# How a nanobody meets nitrilotriacetate monooxygenase component B

The starting design is a 118-residue nanobody that sits against nitrilotriacetate monooxygenase component B from Leptospiraceae, using all three CDRs and part of its framework. All structures and binding outcomes here are computational predictions, plausible guesses that are computed rather than measured.

Target sequence: MPFSADEFKNSLSHFASGVTVVTFSDTTRAGGLTVSSFSSLSLDPPLVLFNLQKNIASHDPLLASGLFTVNILSSDQQELSNQFASGKIDKHELIQKLACDLGHNGAPFLNGTLARIECELEKQVDGGDHTIVIGRVLFAISDDSKRPLLYYRRNYYNI

Starting design: QVQLVESGGGLVQAGGSLRLSCAASGSTFSILIAGWYRQAPGKQRDFLAVITRSGYTYYADSVKGRFTISRDNAKNTAYLQMNSLKVEDTAVYYCAARFNNGSLDGYWGQGTQVTVSS

Co-folded model of the target and the binder:
């Protein structure tokens, strides 16, 4: 049976997930991007991962930041997901406009989220057209009063 | 007032080595993250390397294996060891840093010239 890239992508879209925005700053600029490939990795040491596309503007700046926040979005934050997914929005300006606070790790974070996980970059692993970014968790907090933003078959849902 | 002062630039023959220093002064805050950049005449400023307080490093492909970033937290200083220098490494080298002062604003040094002769 021949491989079909379209069927592969279609199959992947059936895996329902939460939505994250990874926010970061290097020595000169802040940035962020929407990521649905977030996963836990380890409890001891505490590690998480996500897959970072190589051919986007945020790739090298994120890896050069060394410090980042995984913002797990709440149900009322679909617009933030769209804004951080857009290649047409200057993310430095967006983070300034949002007046993001800084986490314990020194990276910016988004307010009103379901949860956030503050990380230091632990390592990066080549993954074809993506870089696997592994973060060491320095701090995590959740807000039990919030509901998750969900992503399924390229659409947002709430529960 | 916080200042970053680069030193260690100069003239060196191809294949040689230089060590740049970037000392932070005028601050009670430690360097959170430091980076090195360079700008050749008529070109954009290019990223070279970054180091965090805990020692995570990241390098541009063009210098990986030849340049090493390091830091001395007690001296609030970052370093760039440059080995196997090539003529195309000729540029003004800048350090930049953010401090653990609750601000996203970074600081830049004045730059130090590195000239690699053939």
């Amino acid at each position: 049976m021949p491989f079909s890239a379209d069927e592969f992508k279609n199959s992947l879209s059936h895996f329902a997930s939460g939505v994250t925005v990874v926010t970061f700053s290097d020595t000169t600029r802040a940035g962020g991007l929407t990521v649905s490939s977030f996963s836990s990795l380890s409890l001891d040491p505490p590690l998480v991962l996500f897959n970072l596309q190589k051919n986007i503007a945020s790739h090298d700046p994120l890896l050069a930041s060394g410090l980042f926040t995984v913002n797990i979005l709440s149900s009322d934050q679909q617009e933030l997901s769209n804004q951080f997914a857009s290649g047409k929005i200057d993310k430095h300006e967006l983070i300034q406009k949002l007046a993001c606070d800084l986490g314990h790790n020194g990276a910016p974070f988004l307010n009103g989220t379901l949860a956030r996980i503050e990380c230091e970059l632990e390592k990066q692993v080549d993954g074809g057209d993506h870089t696997i970014v592994i973060g060491r968790v320095l701090f995590a907090i959740s807000d039990d009063s919030k509901r998750p933003l969900l992503y399924y078959r390229r659409n947002y849902y709430n529960i | 007032q916080v200042q970053l002062v680069e030193s260690g630039g100069g003239l060196v023959q191809a294949g040689g080595s230089l060590r740049l220093s970037c000392a932070a002064s005028g601050s009670t805050f430690s360097i959170l993250i430091a980076g090195w950049y360079r700008q050749a005449p008529g070109k954009q400023r290019d990223f070279l390397a970054v180091i965090t307080r805990s020692g995570y490093t990241y390098y541009a492909d063009s210098v990986k294996g030849r340049f090493t970033i390091s830091r001395d937290n007690a001296k609030n200083t970052a370093y760039l060891q440059m080995n196997s220098l090539k003529v195309e490494d000729t540029a003004v080298y800048y350090c930049a840093a953010r401090f653990n002062n609750g601000s996203l604003d970074g600081y830049w040094g004045q730059g130090t010239q590195v000239t690699v002769s053939s």

Numbering is sequential along each chain, with no antibody scheme. In CDR2, Ser54, Tyr56 and Tyr58 hydrogen-bond to target Glu120, Gln124 and Asp60, respectively. CDR1 rests against target Leu67, Ser65 and Thr27, and framework Tyr37 bonds to that same threonine. In CDR3, Arg98 bonds to target Ser25 and the Gly106 backbone, while binder Leu104 lies against target Leu102.

Each variant makes replacements in the working design, meaning the best binder so far.

## The CDR2 tyrosines and neighbouring contacts

Per the model, p.Leu32Ile, p.Tyr56His and p.Tyr58Phe together probably lower affinity sharply. No reliable pose emerges, so only the old contacts can guide us. Tyr56 bonds to target Gln124 and the Leu63 backbone, and Tyr58 to target Asp60. Removing both hydroxyls may be costly, though reshaping Leu32 against target Leu67 could also matter.

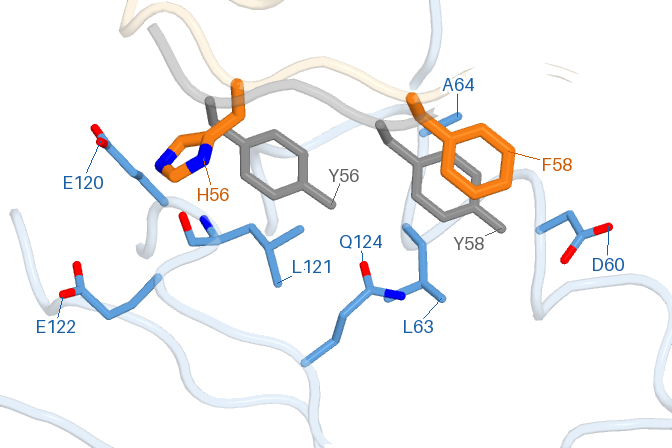
Binder p.Tyr56His and p.Tyr58Phe near target Asp60, Leu63 and Gln124, with old side chains gray, new ones orange and target residues blue. In every panel, a dashed line is a polar contact in that particular model; the discussion ignores those that don't recur across predictions.

The combination p.Ile33Lys, p.Tyr58Asn and p.Arg98Lys is flagged for a large predicted affinity loss, and the model cannot place it confidently. Lys33 brings charge where isoleucine packs against target Thr27 and Ser65, and Asn58 gives up a ring. Lys98 stays positive but may not reproduce arginine's bonds to target Ser25 and Gly106.

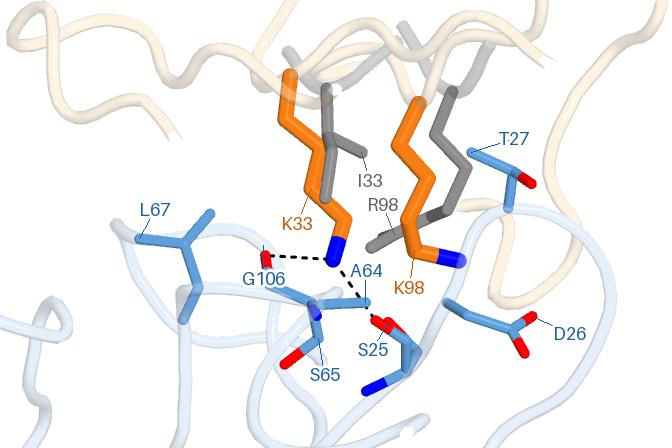
Binder p.Ile33Lys and p.Arg98Lys near target Ser25, Thr27, Ser65 and Gly106.

In terms of predicted binding, p.Leu32Ile, p.Ile33Pro and p.Ser54Met are a step backward. Ile32 only grazes target Leu67, and Pro33 keeps target Thr27 but loses Ser65. Met54 trades the hydrogen bond to target Glu120 for packing against Glu120 and Leu138. Looser CDR1 packing and the missing bond are both plausible causes.

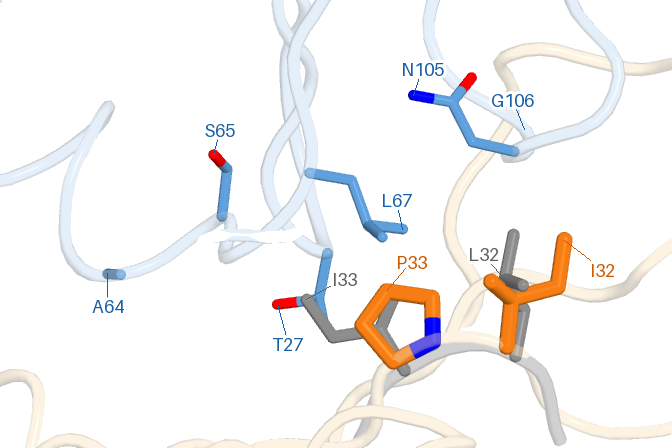
Binder p.Ile33Pro and p.Leu32Ile near target Thr27, Ser65 and Leu67.

Following p.Ser54Gly, p.Tyr56Phe and p.Tyr58Asp, modelled binding is greatly reduced, with no dependable pose. All three replacements remove a hydroxyl from a hydrogen-bonding residue. Asp58 would also put a negative charge beside target Asp60, which probably repels it.

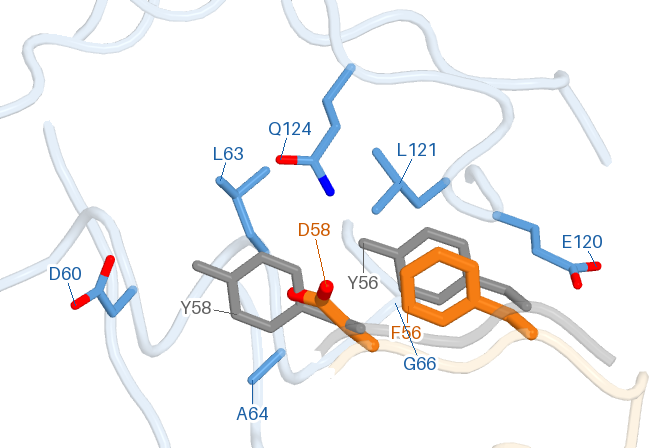
Binder p.Tyr56Phe and p.Tyr58Asp near target Asp60, Leu63 and Gln124.

For p.Gly35Asn, p.Thr52Asp and p.Gly106Arg, the affinity prediction is far down and the placement uncertain. Both binder glycines lie at the edge of target Thr27, where larger residues may not fit. Asp52 would add charge where threonine meets target Gly66, near the acidic Glu120.

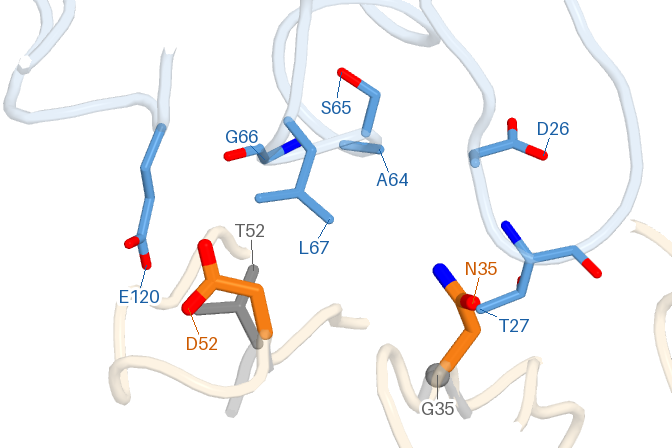
Binder p.Thr52Asp and p.Gly35Asn, laid onto the earlier pose, near target Thr27, Gly66 and Glu120.

## CDR3 beside target Leu102

Per the model, p.Arg53Tyr, p.Gly102Arg and p.Ser103Thr probably boost affinity. Where glycine only brushes target Leu102, the new Arg102 packs against it and bonds to the backbones of target Leu102 and Gly103. Position 53 has no lasting contact before or after, and Thr103 stays peripheral. Arg102 is therefore the likeliest contributor, although it is not tested alone. Binder Arg98 loses its bond to target Ser25, but all three replacements enter the working design.

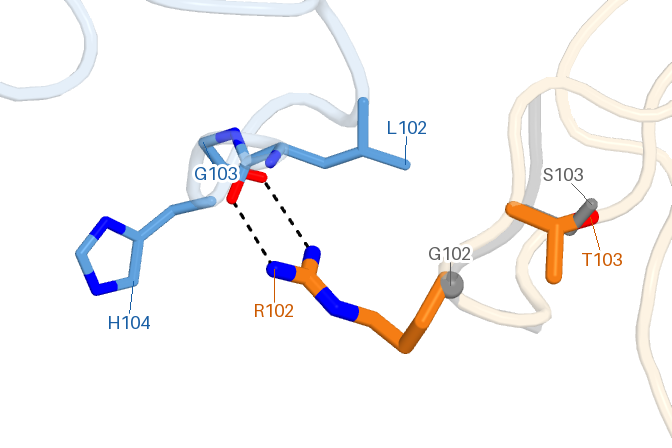
Binder p.Gly102Arg and p.Ser103Thr near target Leu102, Gly103 and His104.

## The target's Glu120 strand and Thr27 loop

The set p.Ser54His, p.Tyr56Phe and p.Ala96Gln draws a flag for a predicted affinity loss. His54 bonds to target Glu120 through both backbone and side chain and reaches Arg136. Phe56 lies along target Leu121 to Gln124 without tyrosine's hydrogen bonds. Gln96 presses on target Thr27 while binder Ile33 and Tyr37 lose their interactions with it, so losses at the loop may outweigh gains at the strand.

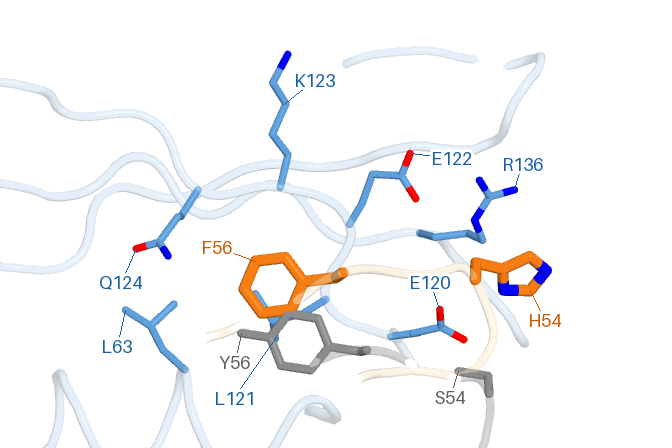
Binder p.Tyr56Phe and p.Ser54His near target Glu120 to Gln124 and Arg136.

In terms of expected binding, p.Ser54His, p.Ala96Gln and p.Phe99Leu fall behind the working design. His54 and Gln96 repeat their contacts, and position 99 stays clear of the target. Ile33 and Tyr37 again lose their hold on target Thr27, and binder Leu32 moves from target Leu67 to Asn105. Since Tyr56 is intact here, the disturbance at the loop does not require Phe56.

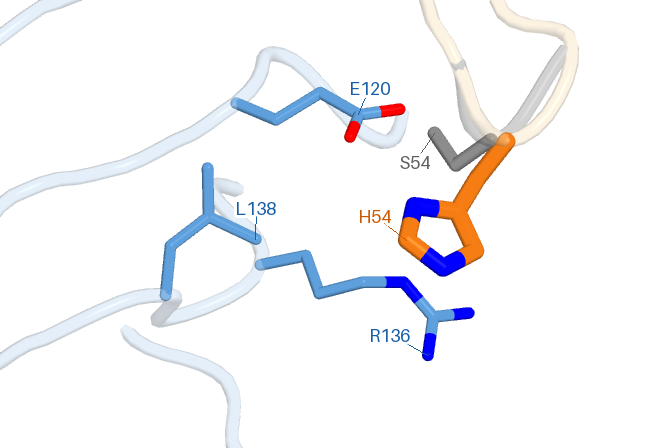
Binder p.Ser54His near target Glu120, Arg136 and Leu138, with the old binder laid onto the new pose.

With p.Ser30Arg, p.Ser54His and p.Tyr56Phe, computed binding drops steeply. Arg30 finds no stable partner, and His54 now only packs against target Glu120. Phe56 gains a backbone bond to that glutamate but lacks tyrosine's bonds. Binder Tyr58 and Arg102 also lose bonds to target Asp60 and Gly103, respectively, suggesting a cost spread across the interface.

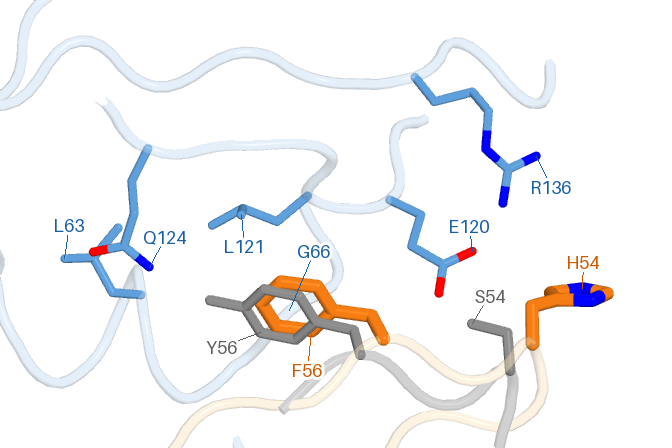
Binder p.Tyr56Phe and p.Ser54His near target Gly66, Glu120 and Leu121.

The affinity call on p.Tyr56Ser, p.Ala96Ile and p.Thr103Ala is a large predicted fall, without a trustworthy pose. Serine keeps a hydroxyl but is probably too short to bridge target Leu63 and Gln124 as tyrosine does. The bulkier Ile96 may also crowd target Thr27.

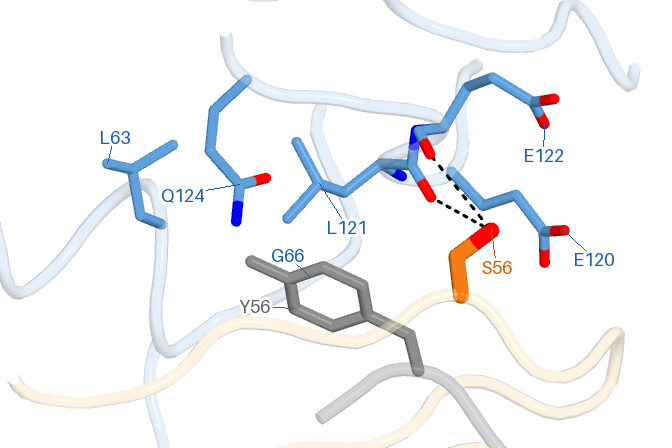
Binder p.Tyr56Ser near target Leu63, Leu121 and Gln124.

According to the model, p.Leu32Ala, p.Gly35Ser and p.Tyr56Glu probably weaken binding greatly. The pose is unresolved, but Ala32 would offer target Leu67 less hydrophobic surface. Glu56 would swap a packing ring for an acid beside a target strand that already carries Glu120 and Glu122.

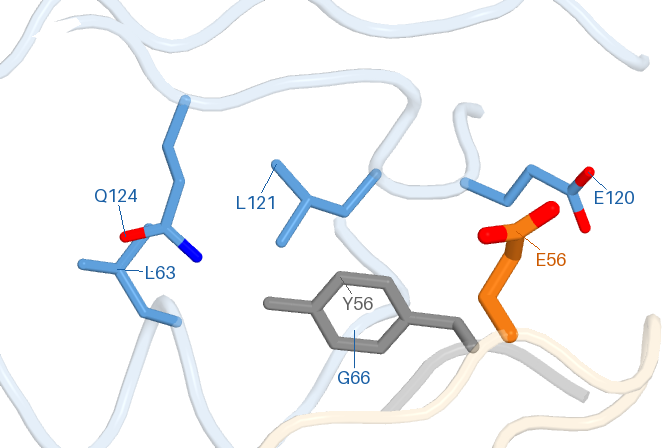
Binder p.Tyr56Glu near target Leu63, Glu120 and Gln124.

The combination p.Ile33Leu, p.Ser54His and p.Ala96Asn is flagged for a predicted affinity gain and becomes the working design. The pose shifts: Leu33 meets target Leu67 instead of Thr27, and Asn96 packs against that threonine. His54 bonds to target Glu120 and rests on Arg136, while the backbone of binder Tyr53 also bonds to Glu120. Binder Tyr37 trades its bond to target Thr27 for packing. His54 makes the same contacts in both Gln96 variants, so its value seems to depend on the accompanying replacements.

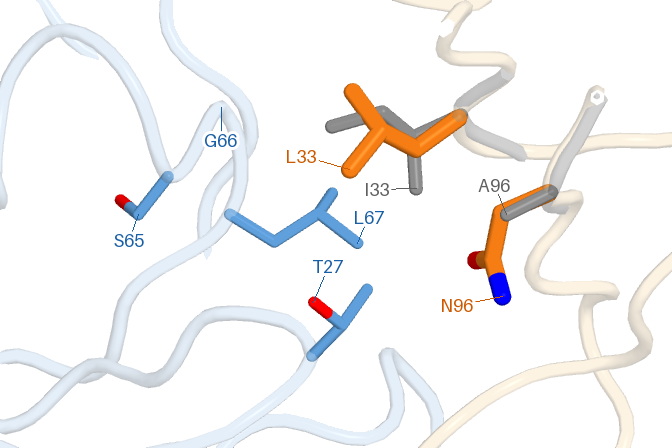
Binder p.Ile33Leu and p.Ala96Asn near target Thr27 and Leu67, with the old binder laid onto the new pose.

In terms of predicted binding, p.Leu33Ala, p.Tyr56Phe and p.Asn101Asp improve on the working design, and all are kept. Ala33 still reaches target Leu67. Phe56 gives up tyrosine's hydrogen bonds but covers target Leu121 to Gln124. Position 101, previously unengaged, forms a backbone-to-backbone bond with target His104, and binder Tyr37 bonds to target Thr27 and the Asp26 backbone. Given the earlier Phe56 variants, phenylalanine may simply be tolerated in this setting.

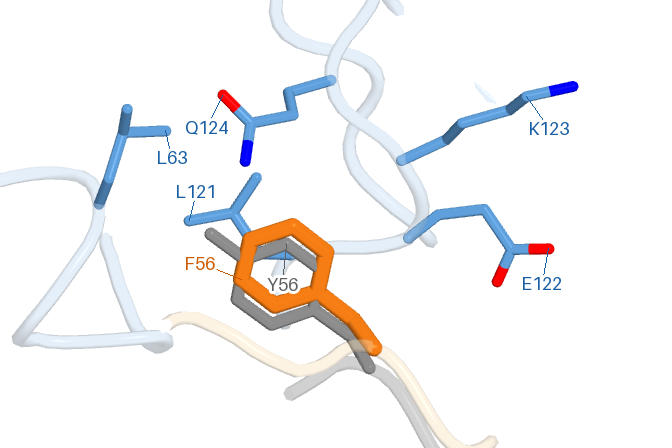
Binder p.Tyr56Phe near target Leu63 and Leu121 to Gln124.

## Around target Leu67 and the His104 loop

Following p.Leu32Phe, p.Thr52Ile and p.Asp105Ala, predicted binding is much weaker, and no convincing pose remains. In the working design, Thr52 bonds to target Glu120 and the Leu121 backbone, and binder Asp105 to target Ser25 and the Thr27 backbone. Neither new side chain can do that. Phe32 may also be too large for leucine's place among target Leu67, Asn105 and Leu138.

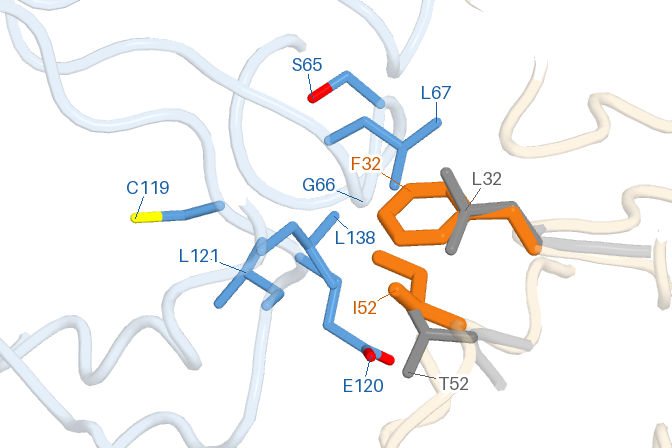
Binder p.Thr52Ile and p.Leu32Phe, laid onto the earlier pose, near target Leu67, Glu120 and Leu138.

For p.Tyr53Met, p.Asp101Glu and p.Arg102Asp, computed affinity is sharply down. Met53 loses the backbone bond to target Glu120. Binder positions 101 and 102 let go of target His104 and Leu102, and neighbouring Asn100 loses its contacts too. Arg102 sits near the like charge of target Arg116, yet aspartate gains no contact there, which suggests that arginine's reach and hydrogen bonding matter more than the repulsion.

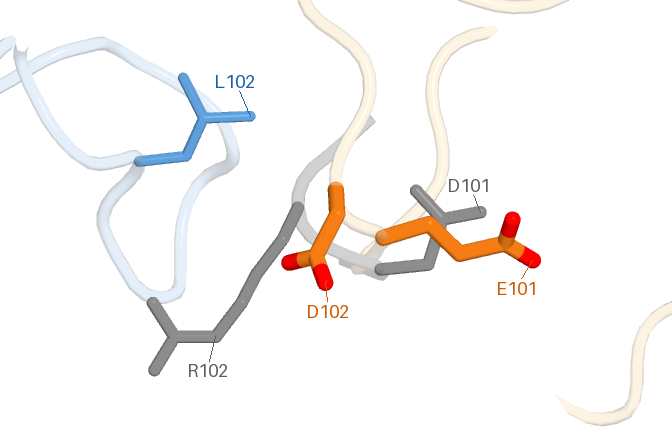
Binder p.Arg102Asp and p.Asp101Glu near target Leu102, with the old binder laid onto the new pose.

Per the model, p.Tyr53Asn, p.Arg98Tyr and p.Asp101Gly probably cut affinity severely, leaving the placement in doubt. In the working design, Arg98 lies against target Thr27 and Leu67 and bonds to the Ser65 backbone, a fit that a rigid ring may not match. Gly101 could also loosen the backbone that pairs with target His104.

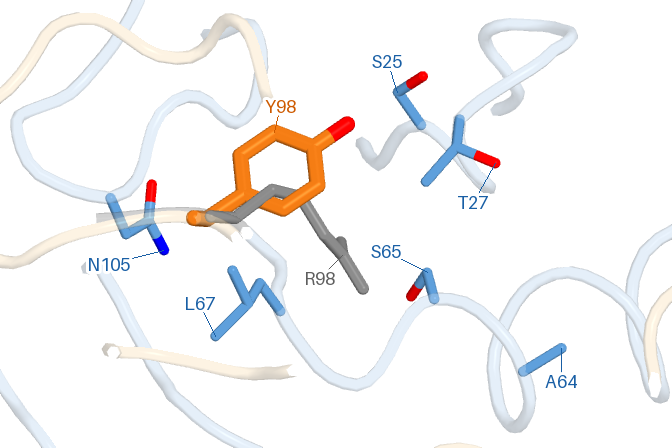
Binder p.Arg98Tyr, laid onto the earlier pose, near target Thr27, Ser65 and Leu67.

## The flanks of CDR2 and CDR3

The set p.Phe56Asn, p.Asn96Thr and p.Phe99Gln is flagged for a large predicted loss. Asn56 bonds to target Glu122 but covers only that residue, where the ring spans Leu121 to Gln124. Thr96 keeps target Thr27, Gln99 loses a marginal contact, and binder Tyr37 loses its bond to target Asp26. New contacts from binder Thr57, Tyr58 and Arg98 apparently do not compensate.

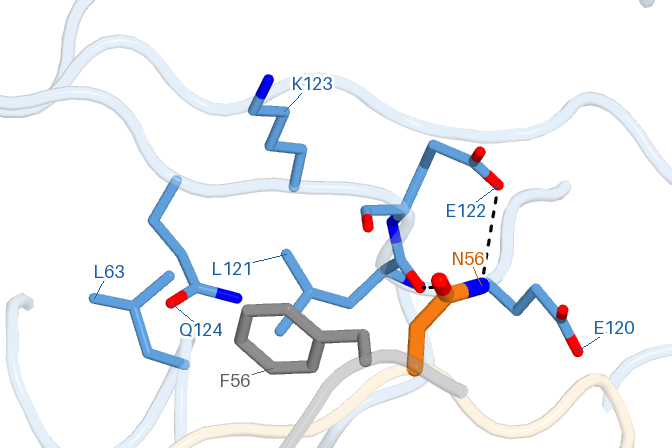
Binder p.Phe56Asn near target Leu121, Glu122, Lys123 and Gln124.

In terms of modelled binding, p.Tyr53Arg, p.Asn100Thr and p.Thr103Asp are a long step backward. Despite its complementary charge, Arg53 only skims target Glu120 and loses the backbone bond. Thr100 lacks asparagine's contacts with target His104 and Asn105, and binder Asp103 makes no lasting contact. Binder Asp101 also loses its bond to target His104, suggesting that this stretch of CDR3 holds on as a unit.

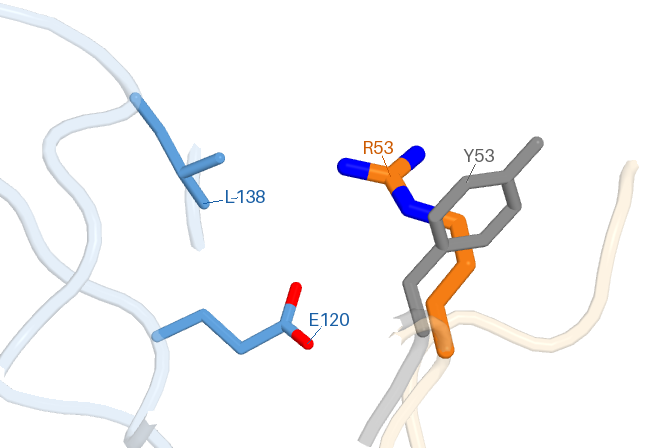
Binder p.Tyr53Arg near target Glu120 and Leu138.

## What this target wants from a binder

The best design overall is predicted to bind far better than the start. It carries p.Ile33Ala, p.Arg53Tyr, p.Ser54His, p.Tyr56Phe, p.Ala96Asn, p.Asn101Asp, p.Gly102Arg and p.Ser103Thr.

Final design: QVQLVESGGGLVQAGGSLRLSCAASGSTFSILAAGWYRQAPGKQRDFLAVITYHGFTYYADSVKGRFTISRDNAKNTAYLQMNSLKVEDTAVYYCNARFNDRTLDGYWGQGTQVTVSS

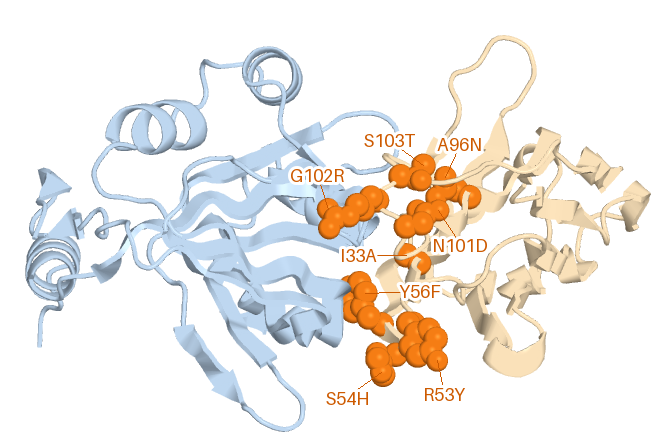
The whole final complex, with the target pale blue, the binder pale orange and side chains that differ from the start as orange spheres.

Along the target's Glu120 strand, the predictions favor hydrogen-bonding side chains at binder Thr52 and His54, with phenylalanine or tyrosine at 56 depending on context. Binder Tyr58 supplies a ring and hydroxyl to the target's Asp60 helix. Target Leu67 suits leucine at binder position 32 and a compact nonpolar residue at 33.

At the target's Thr27 loop, the predictions favor polar partners that also pack: binder Tyr37, Asn96, Arg98 and Asp105. The target's His104 loop is held largely through its backbone, by binder Asn100, Asp101 and the long Arg102.

The predictions disfavor acids at binder positions 52, 56, 58 and 102, small polar residues at 56, and replacing Leu32, Gly35 or Arg98. Every variant changes several residues at once, so these preferences are inferences from combinations.